Fitting a minibinder to a phage deoxyribonucleotidase

The surface this binder covers on the 5'(3')-deoxyribonucleotidase of Bacillus phage SPbeta is made of helical segments and the loops beside them. It mixes acidic side chains with aromatic rings and small polar groups. The binder is a helical miniprotein of 68 residues.

Target sequence: MKKVIAIDMDQVLADLLSDWVAYINTYDDPFLKEKDILCWDIKKYTNTNNNVYRHLDYDLFRNLNVIEGSQRVTKELMKKYEVYVVTTATNHPDSLKAKLEWLTEYFPFIPHSNVVLCGNKNIIKADIMIDDGIHNLESFEGMKILFDAPHNRNENRFIRVMNWEEIERKLL

Starting binder sequence: SIDDELDDLMEEIVRLMKQLLAKGEEAKLKQAFKQYKAIRKRRKGAPKEDIRREFQELIREIEELINQ

Computed backbone of the complex, before any changes:
């Protein structure tokens, strides 16, 4: 049986932070820099009364940029591993449709039966997890790979990869 | 530094997009945002001098959209 890899979507396959910051900067009046956002509680870095999480809707998720190298390396990983995309549901139900459509367009080689939309990742069983979220890796039982992002930059407990080329070198 | 200059250009692009928003120019704002997004993707791997030129060109394009 092939070993199983659980791969996060947001900030691992799809560049969420860049677009979220751009929407906040355009509609909510602070100017944020991605590098200054050192935790996922992004509203700590704003001074708006607006709900900045409202931007996490269909249009945003449907149009996210693909992170460089993710398509090629994921396709190669599928030759050696059983690959699942595991992504957290948002409070915007339309985002779930957008995420599935996005994956169909940019990762058509991943069957929909290998996509997990969930609220809490702590029940996920796999051999390897690639995730930008510290709390997801803390609860995972297996090989933990932290995908570099501003909000986890100070974390030192896990194997860190800076990009998909480093994933390729480590797992292939 | 060129990184500081790129950040300044990004801030100017956002300021211009806010002008499109204030005028209710939804189609023009979507066009500008799409171009801005494409450059942000390329910034993560392209030479910084190329990104500077692309941001400067986008600024001129948004200024034209504002004045149409």
């Amino acid at each position: 049986m092939k070993k199983v890899i659980a791969i996060d979507m947001d900030q691992v396959l799809a560049d969420l932070l860049s677009d979220w910051v751009a929407y906040i900067n355009t509609y909510d009046d602070p100017f944020l820099k991605e590098k200054d956002i050192l935790c996922w509680d992004i509203k700590k870095y704003t001074n708006t009364n607006n709900n900045v999480y409202r931007h996490l809707d269909y249009d945003l998720f449907r149009n996210l940029n693909v992170i460089e190298g993710s398509q090629r390396v994921t396709k190669e990983l599928m030759k050696k591993y059983e690959v699942y995309v595991v992504t957290t549901a948002t409070n915007h139900p339309d985002s779930l449709k957008a995420k599935l459509e996005w994956l169909t367009e940019y990762f058509p080689f991943i069957p929909h039966s290998n996509v997990v939309l969930c609220g809490n990742k702590n029940i996920i069983k796999a051999d390897i997890m690639i995730d930008d979220g510290i709390h997801n890796l803390e609860s995972f039982e297996g090989m933990k790979i932290l995908f570099d992002a501003p909000h986890n930059r100070n974390e030192n407990r896990f194997i860190r990869v800076m990009n998909w080329e480093e994933i390729e070198r480590k797992l292939l | 530094s060129i990184d500081d200059e790129l950040d300044d250009l990004m801030e100017e692009i956002v300021r211009l997009m806010k002008q499109l928003l204030a005028k209710g120019e939804e189609a023009k704002l979507k066009q500008a945002f799409k171009q801005y997004k494409a450059i942000r993707k390329r910034r993560k791997g392209a030479p910084k001098e190329d990104i500077r030129r692309e941001f400067q060109e986008l600024i001129r394009e948004i200024e034209e959209l504002i004045n149409q």

Every structure and every change in binding described here is a computational prediction, and none was observed in an experiment.

At the start, the binder's first helix presents Asp7, Glu11, Val14, Lys18 and Leu21 to the target stretch from Asn25 to Lys33. Its second helix sets Phe33 against target Ala22 and Tyr23, while Lys37, Arg40 and Lys41 meet the region around target Asp19 and Asn65. Binder Lys44 reaches the target from the following loop. Each variant is compared with the parent sequence, meaning the best design so far, and only an improvement replaces that parent.

Is the K18S variant a predicted improvement over the parent sequence? Result: No, it is a large step backward. In the parent, Lys18 on the first helix forms a salt bridge with target Asp29, hydrogen bonds to the backbone of Asn25 and rests against Thr26. With serine, the model finds no reliable placement for the binder. A short, uncharged side chain probably cannot reach or satisfy the same partners.

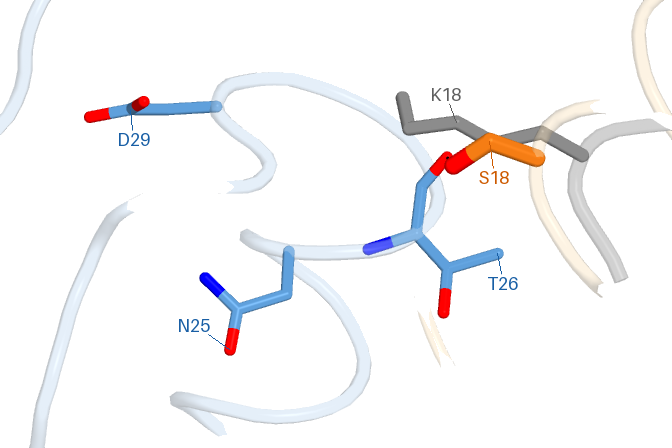
K18S beside target Asn25, Thr26 and Asp29, with the old side chain in gray, the new one in orange and target residues in blue. Each close-up shows one of several predicted models, with close polar atoms joined by dashes; the text goes by what most predictions agree on, which may be fewer bonds.

Is the K37E variant expected to bind less or more avidly than the parent? Result: About equally avidly. Lys37, on the binder's second helix, pairs with target Asp19, hydrogen bonds to the Asn63 backbone and touches Leu64 and Asn65. Glutamate gives these up and puts a negative charge near Asp19. The binder shifts, and its first helix trades contact with target Phe31 for contact with Pro30. That rearrangement may offset the repulsion, but the parent stays.

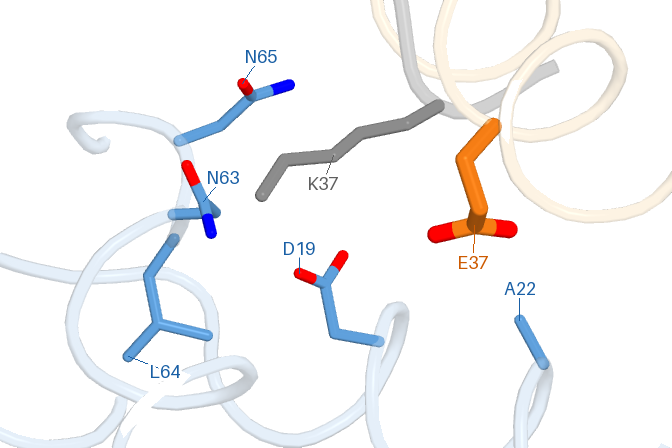
K37E with target Asp19, Ala22, Asn63, Leu64 and Asn65.

What is the verdict on Q19R/Q56E? Result: Neutral for predicted binding. Binder positions 19 and 56, on the first and third helices, have no consistent contact with the target before or after mutation. Contacts elsewhere shuffle, including a new salt bridge from binder Glu11 to target Lys33, without a net benefit.

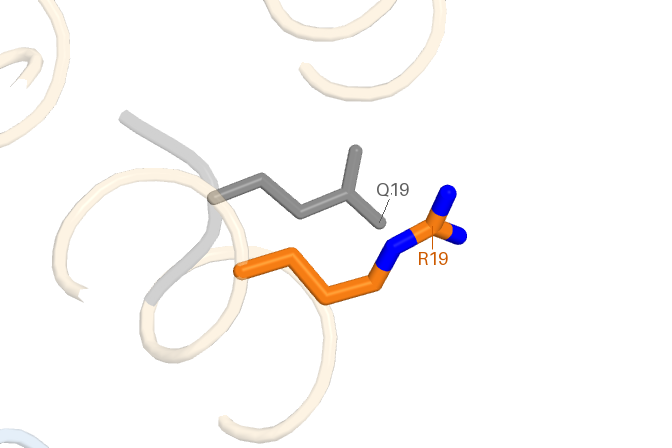
Q19R, with no target residue near enough to be drawn.

Does K44E make the modelled binder stickier? Result: No, far less sticky. From its loop, binder Lys44 forms salt bridges with target Asp15 and Glu34. Glutamate would face those acids with a charge like their own, a likely reason why the variant has no dependable docked structure.

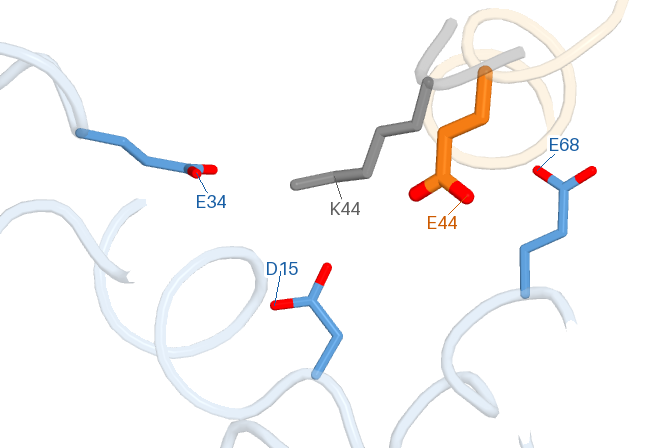
K44E with target Asp15, Glu34 and Glu68.

Would K18N make the binder worse or better at holding the target? Result: Much worse, the model predicts. Asparagine can donate hydrogen bonds, but it is shorter than lysine and has no charge to offer target Asp29. As with serine, the binder's position becomes uncertain, which suggests that polarity alone is not enough here.

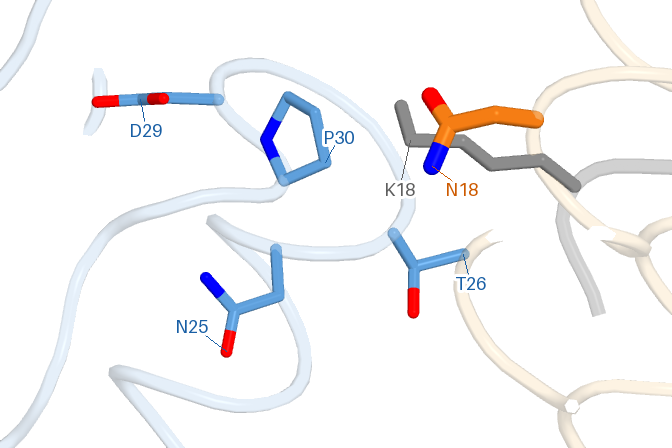
K18N with target Asn25, Thr26, Asp29 and Pro30.

Is predicted binding gained or reduced with K41R? Result: Greatly reduced. Lys41 on the second helix lies against target Asn65. Arginine keeps that contact and adds hydrogen bonds to Asn65 and to the backbone of Asn63 and Leu64. Meanwhile, binder Lys37 loses its own bond to Asn63 and its packing against Asp19 and Asn65. The neighbors may be competing for one patch, though the contacts do not explain so large a drop.

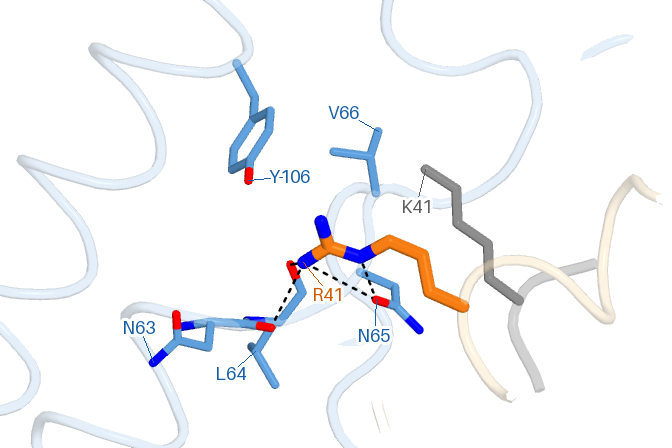
K41R with target Asn63, Leu64, Asn65, Val66 and Tyr106.

Does K18E improve on the parent sequence? Result: No, it is predicted to be a major setback. The binder lysine that pairs with target Asp29 becomes an acid, and no trustworthy complex emerges. Glutamate would be expected to repel Asp29, and its charged side chain cannot donate a hydrogen bond to the backbone oxygen of Asn25.

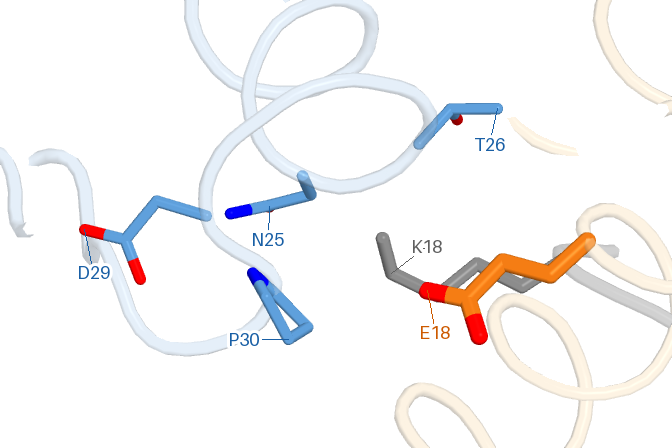
K18E with target Asn25, Thr26, Asp29 and Pro30.

Does the E11I variant bind less or more avidly in the model? Result: About equally avidly. Glutamate and isoleucine at this first-helix position both lean on target Phe31. Binder Met10 also reaches that ring in the variant, while Lys18 exchanges its salt bridge with target Asp29 for a hydrogen bond to that residue's backbone. A more hydrophobic partner for Phe31 brings no evident net gain.

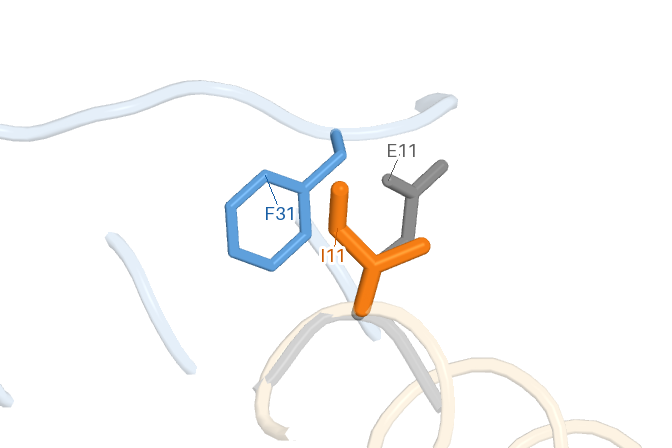
E11I with target Phe31.

And the verdict on L21I? Result: Detrimental to predicted binding. Leu21 on the first helix sits against target Tyr27, and isoleucine touches both Tyr27 and Thr26, so the contacts do not account for the loss. One possibility is that isoleucine, which branches next to the backbone, fits this helical position less comfortably.

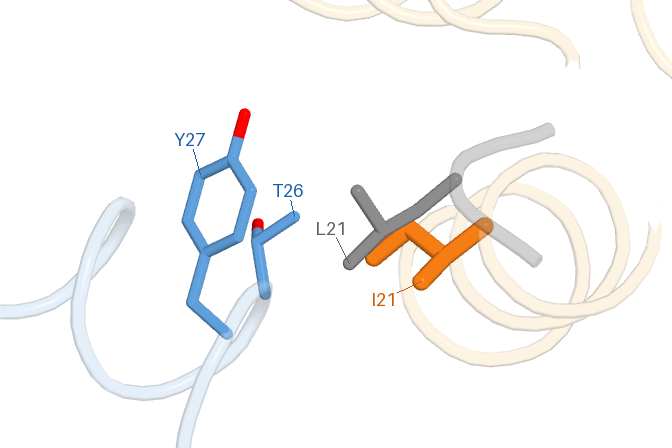
L21I with target Thr26 and Tyr27.

Is L29F expected to make the binder stickier? Result: Yes, stickier. Leu29 on the second helix only grazes target Thr26 and Tyr27, whereas phenylalanine settles against Thr26. Binder Lys18 also gains a hydrogen bond to the backbone of target Asp28. The larger, flat ring plausibly fills space that leucine leaves open. L29F becomes part of the parent sequence.

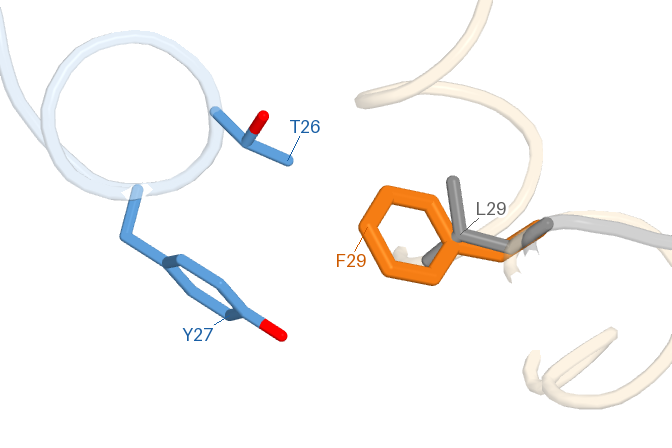
L29F with target Thr26 and Tyr27.

Would V14Y/K44R leave binding worse or better? Result: Far worse, by the prediction. On the first helix, Tyr14 keeps valine's contacts with target Asn25 and Phe31 and adds Ala22. In the binder loop, Arg44 retains the salt bridge to target Asp15 and hydrogen bonds to Ser18, but gives up Glu34, which pairs with binder Arg40 instead. Crowding by tyrosine or the rearranged charge pairs could be responsible, and this variant cannot separate them.

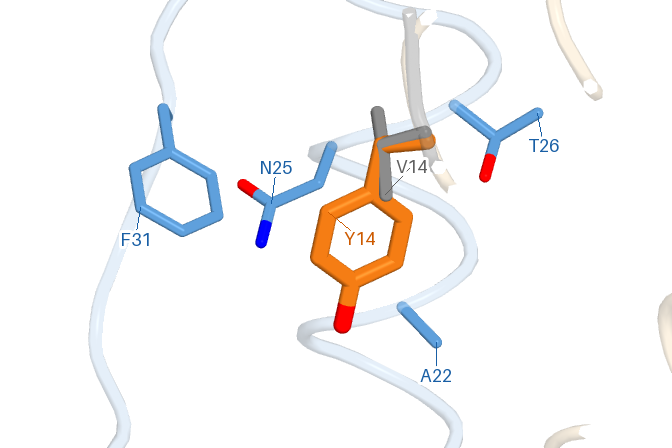
V14Y with target Ala22, Asn25, Thr26 and Phe31.

Is computed binding gained or reduced with D7K/L21Y? Result: Sharply reduced. In the parent's first helix, Asp7 forms a salt bridge with target Lys33 and Leu21 meets target Tyr27. The variant cannot be placed with any certainty. Lysine would face a like charge, and tyrosine may be too bulky for leucine's place, so either mutation or both could be at fault.

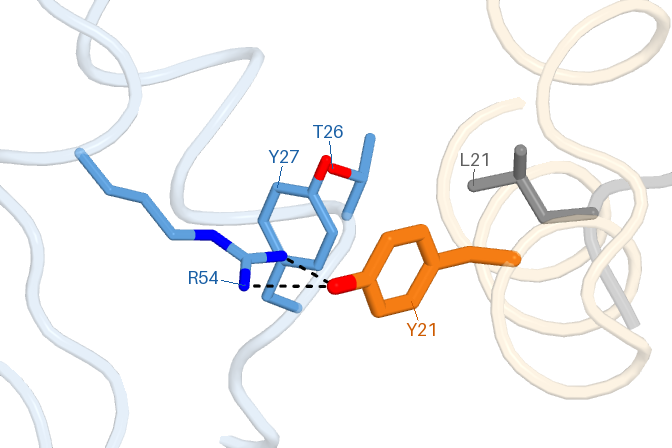
L21Y with target Thr26, Tyr27 and Arg54.

Is K41V an improvement over the parent sequence? Result: No, predicted binding takes a big step backward. Valine scarcely reaches target Asn65, against which binder Lys41 rests. Farther away, binder Asp7 loses its hold on target Lys33. With both arginine and valine faring badly, position 41 seems to favor lysine's particular combination of reach and slimness.

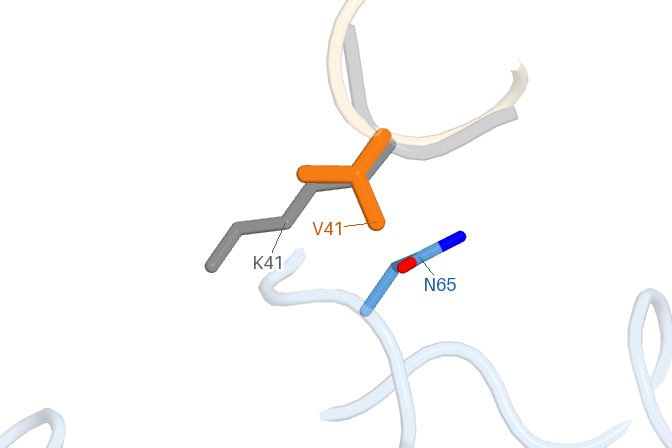
K41V with target Asn65, the old binder superimposed on the new pose.

Should we expect the E11K variant to bind less or more avidly? Result: About equally avidly in the model. Binder Lys11 lies against target Phe31 just as glutamate does. Since an acid, a base and isoleucine all perform similarly, this contact probably depends on the side chain's carbon atoms more than on its charge.

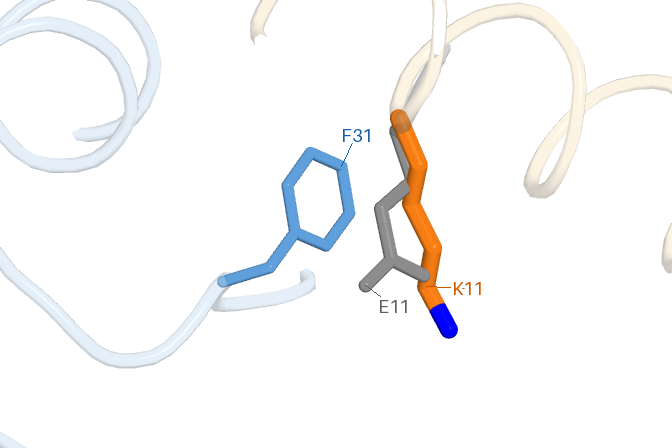
E11K with target Phe31.

What verdict does K37R receive? Result: Strongly detrimental to computed binding. Binder Arg37 keeps the salt bridge to target Asp19 and touches Asn63, but loses lysine's hydrogen bond to the Asn63 backbone and its contact with Asn65. Binder Asp7 also parts from target Lys33. The charge is unchanged, so the broad tip of arginine may be what is hard to accommodate.

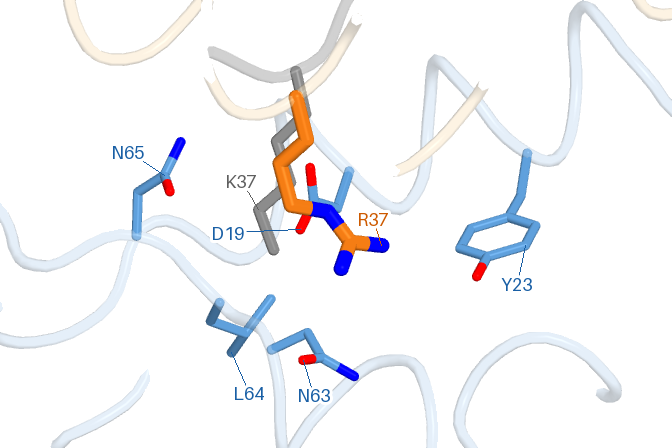
K37R with target Asp19, Tyr23, Asn63, Leu64 and Asn65.

Does K37N make the binder stickier in the model? Result: Yes, slightly stickier. Asparagine abandons lysine's contacts with target Asp19, Asn63 and Asn65 and merely brushes Tyr23. Along the binder's second helix, Phe29 gains packing with target Tyr27, Phe33 with Thr26, and Arg40 with Asp19. Other contacts go, including the salt bridge from binder Asp7 to target Lys33. A smaller residue may let the helix settle a little better, and the neutral glutamate result also suggests that positive charge is dispensable here. K37N joins L29F in the parent sequence.

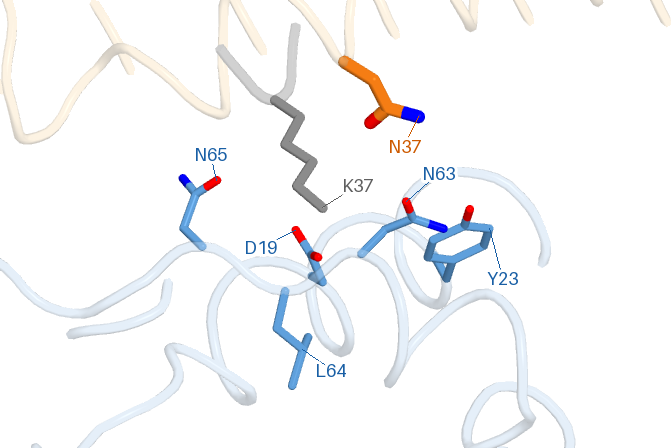
K37N with target Asp19, Tyr23, Asn63, Leu64 and Asn65.

Hypothetically, would E11W make binding worse or better? Result: Much worse, as modelled. Binder Glu11 touches target Phe31, but tryptophan finds no lasting contact. The binder shifts, pulling its Val14 away from target Asn25 and Phe31 and its Asp7 away from Lys33. The tolerance of position 11 appears to have a size limit.

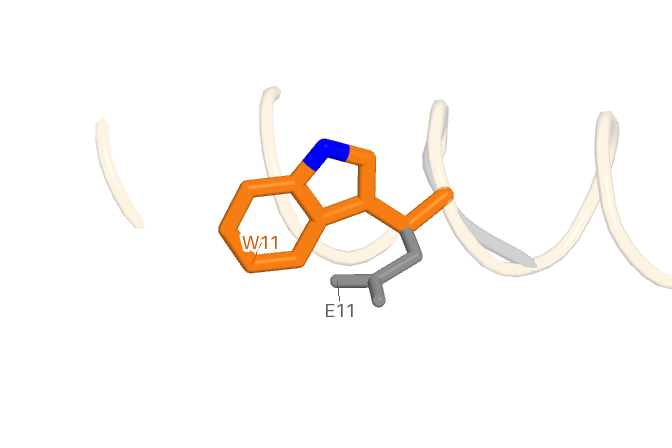
E11W with the old binder superimposed on the new pose and no target residue near enough to be drawn.

Does D7E/F29Y bring a gain or a reduction in predicted binding? Result: A large reduction. Binder Glu7 touches target Lys33 as aspartate does. Binder Tyr29 stays against target Thr26 but hydrogen bonds to Tyr27 instead of packing with it. Placing a hydroxyl in a snug contact can be costly, but these modest changes do not clearly explain the drop, and neither mutation is tested alone.

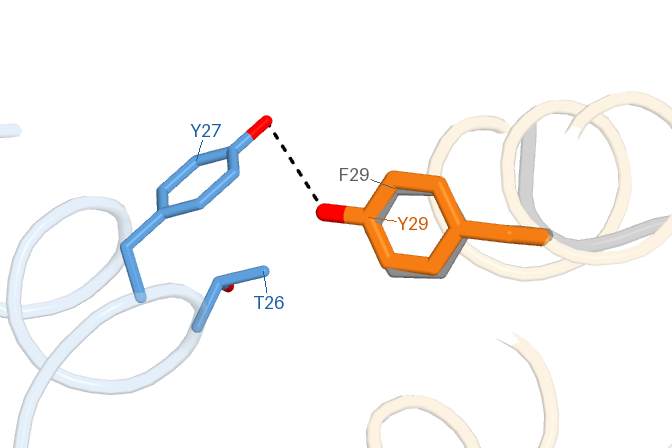
F29Y with target Thr26 and Tyr27.

Is the K18R/F33R variant a predicted improvement over the parent sequence? Result: Yes, an improvement. Binder Arg18 keeps lysine's salt bridge to target Asp29 and its hydrogen bonds to the backbone of Asn25 and Asp28. It adds a bond to the Thr26 backbone and lies against Tyr27 and Asp28. On the second helix, Arg33 replaces phenylalanine's packing against target Tyr23 and Thr26 with a hydrogen bond to Tyr27, a residue that binder Leu21 now touches again. Arginine's fan of hydrogen bond donors plausibly suits the backbone oxygens exposed where the target helix ends, although the credit belongs to the mutations as a pair. Both are carried forward.

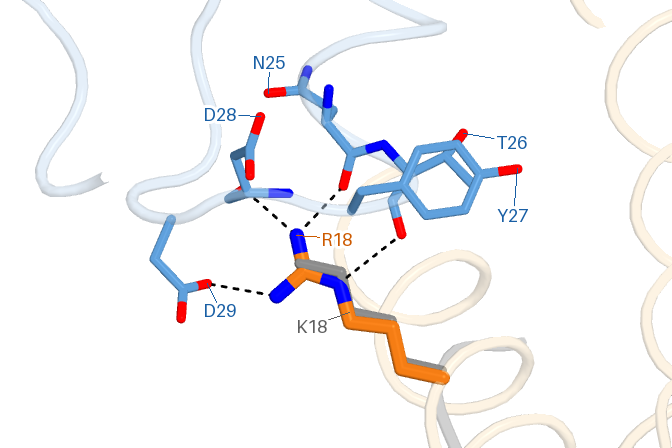
K18R with target Asn25, Thr26, Tyr27, Asp28 and Asp29.

The best design overall carries K18R/L29F/F33R/K37N. It is predicted to bind far better than the starting design, and its interface is modelled with confidence.

Final binder sequence: SIDDELDDLMEEIVRLMRQLLAKGEEAKFKQARKQYNAIRKRRKGAPKEDIRREFQELIREIEELINQ

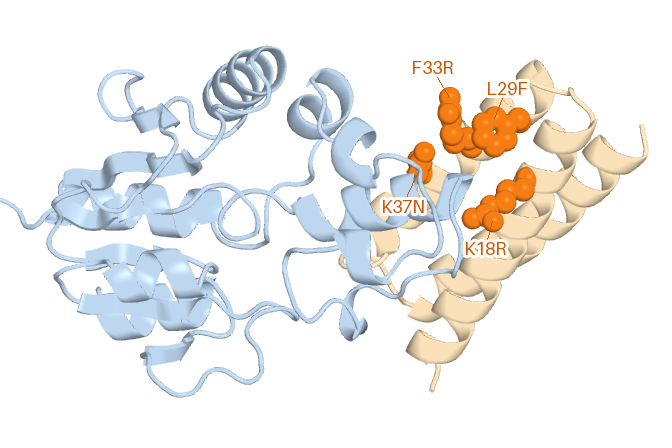
The whole final complex, with the target in pale blue, the binder in pale orange and side chains that differ from the start as orange spheres.

Against this target, the predictions favor long, positively charged side chains at the acidic sites. Binder position 18 calls for lysine or arginine to reach target Asp29 and the nearby backbone, while serine, asparagine and glutamate all do badly. Binder Lys44 pairs with target Asp15 and Glu34, and reversing its charge is strongly disfavored. Position 41 does best with lysine, which in the final model contacts target Asn63 and Asn65 and joins binder Arg40 in pairing with Asp19.

Around target Thr26 and Tyr27, the predictions favor phenylalanine at binder position 29 and leucine over isoleucine at 21, with arginine at 33 supported only alongside Arg18. Binder Met10, Glu11 and Val14 cover target Phe31, and position 11 accepts either charge or isoleucine, but not tryptophan. At position 37, a small neutral asparagine has a slight edge. Avoid arginine at 37 or 41, valine at 41, and the combinations V14Y/K44R, D7K/L21Y and D7E/F29Y. On this surface, keeping a charge or adding contacts is no guarantee of better predicted binding, and the shape of the side chain appears to matter too.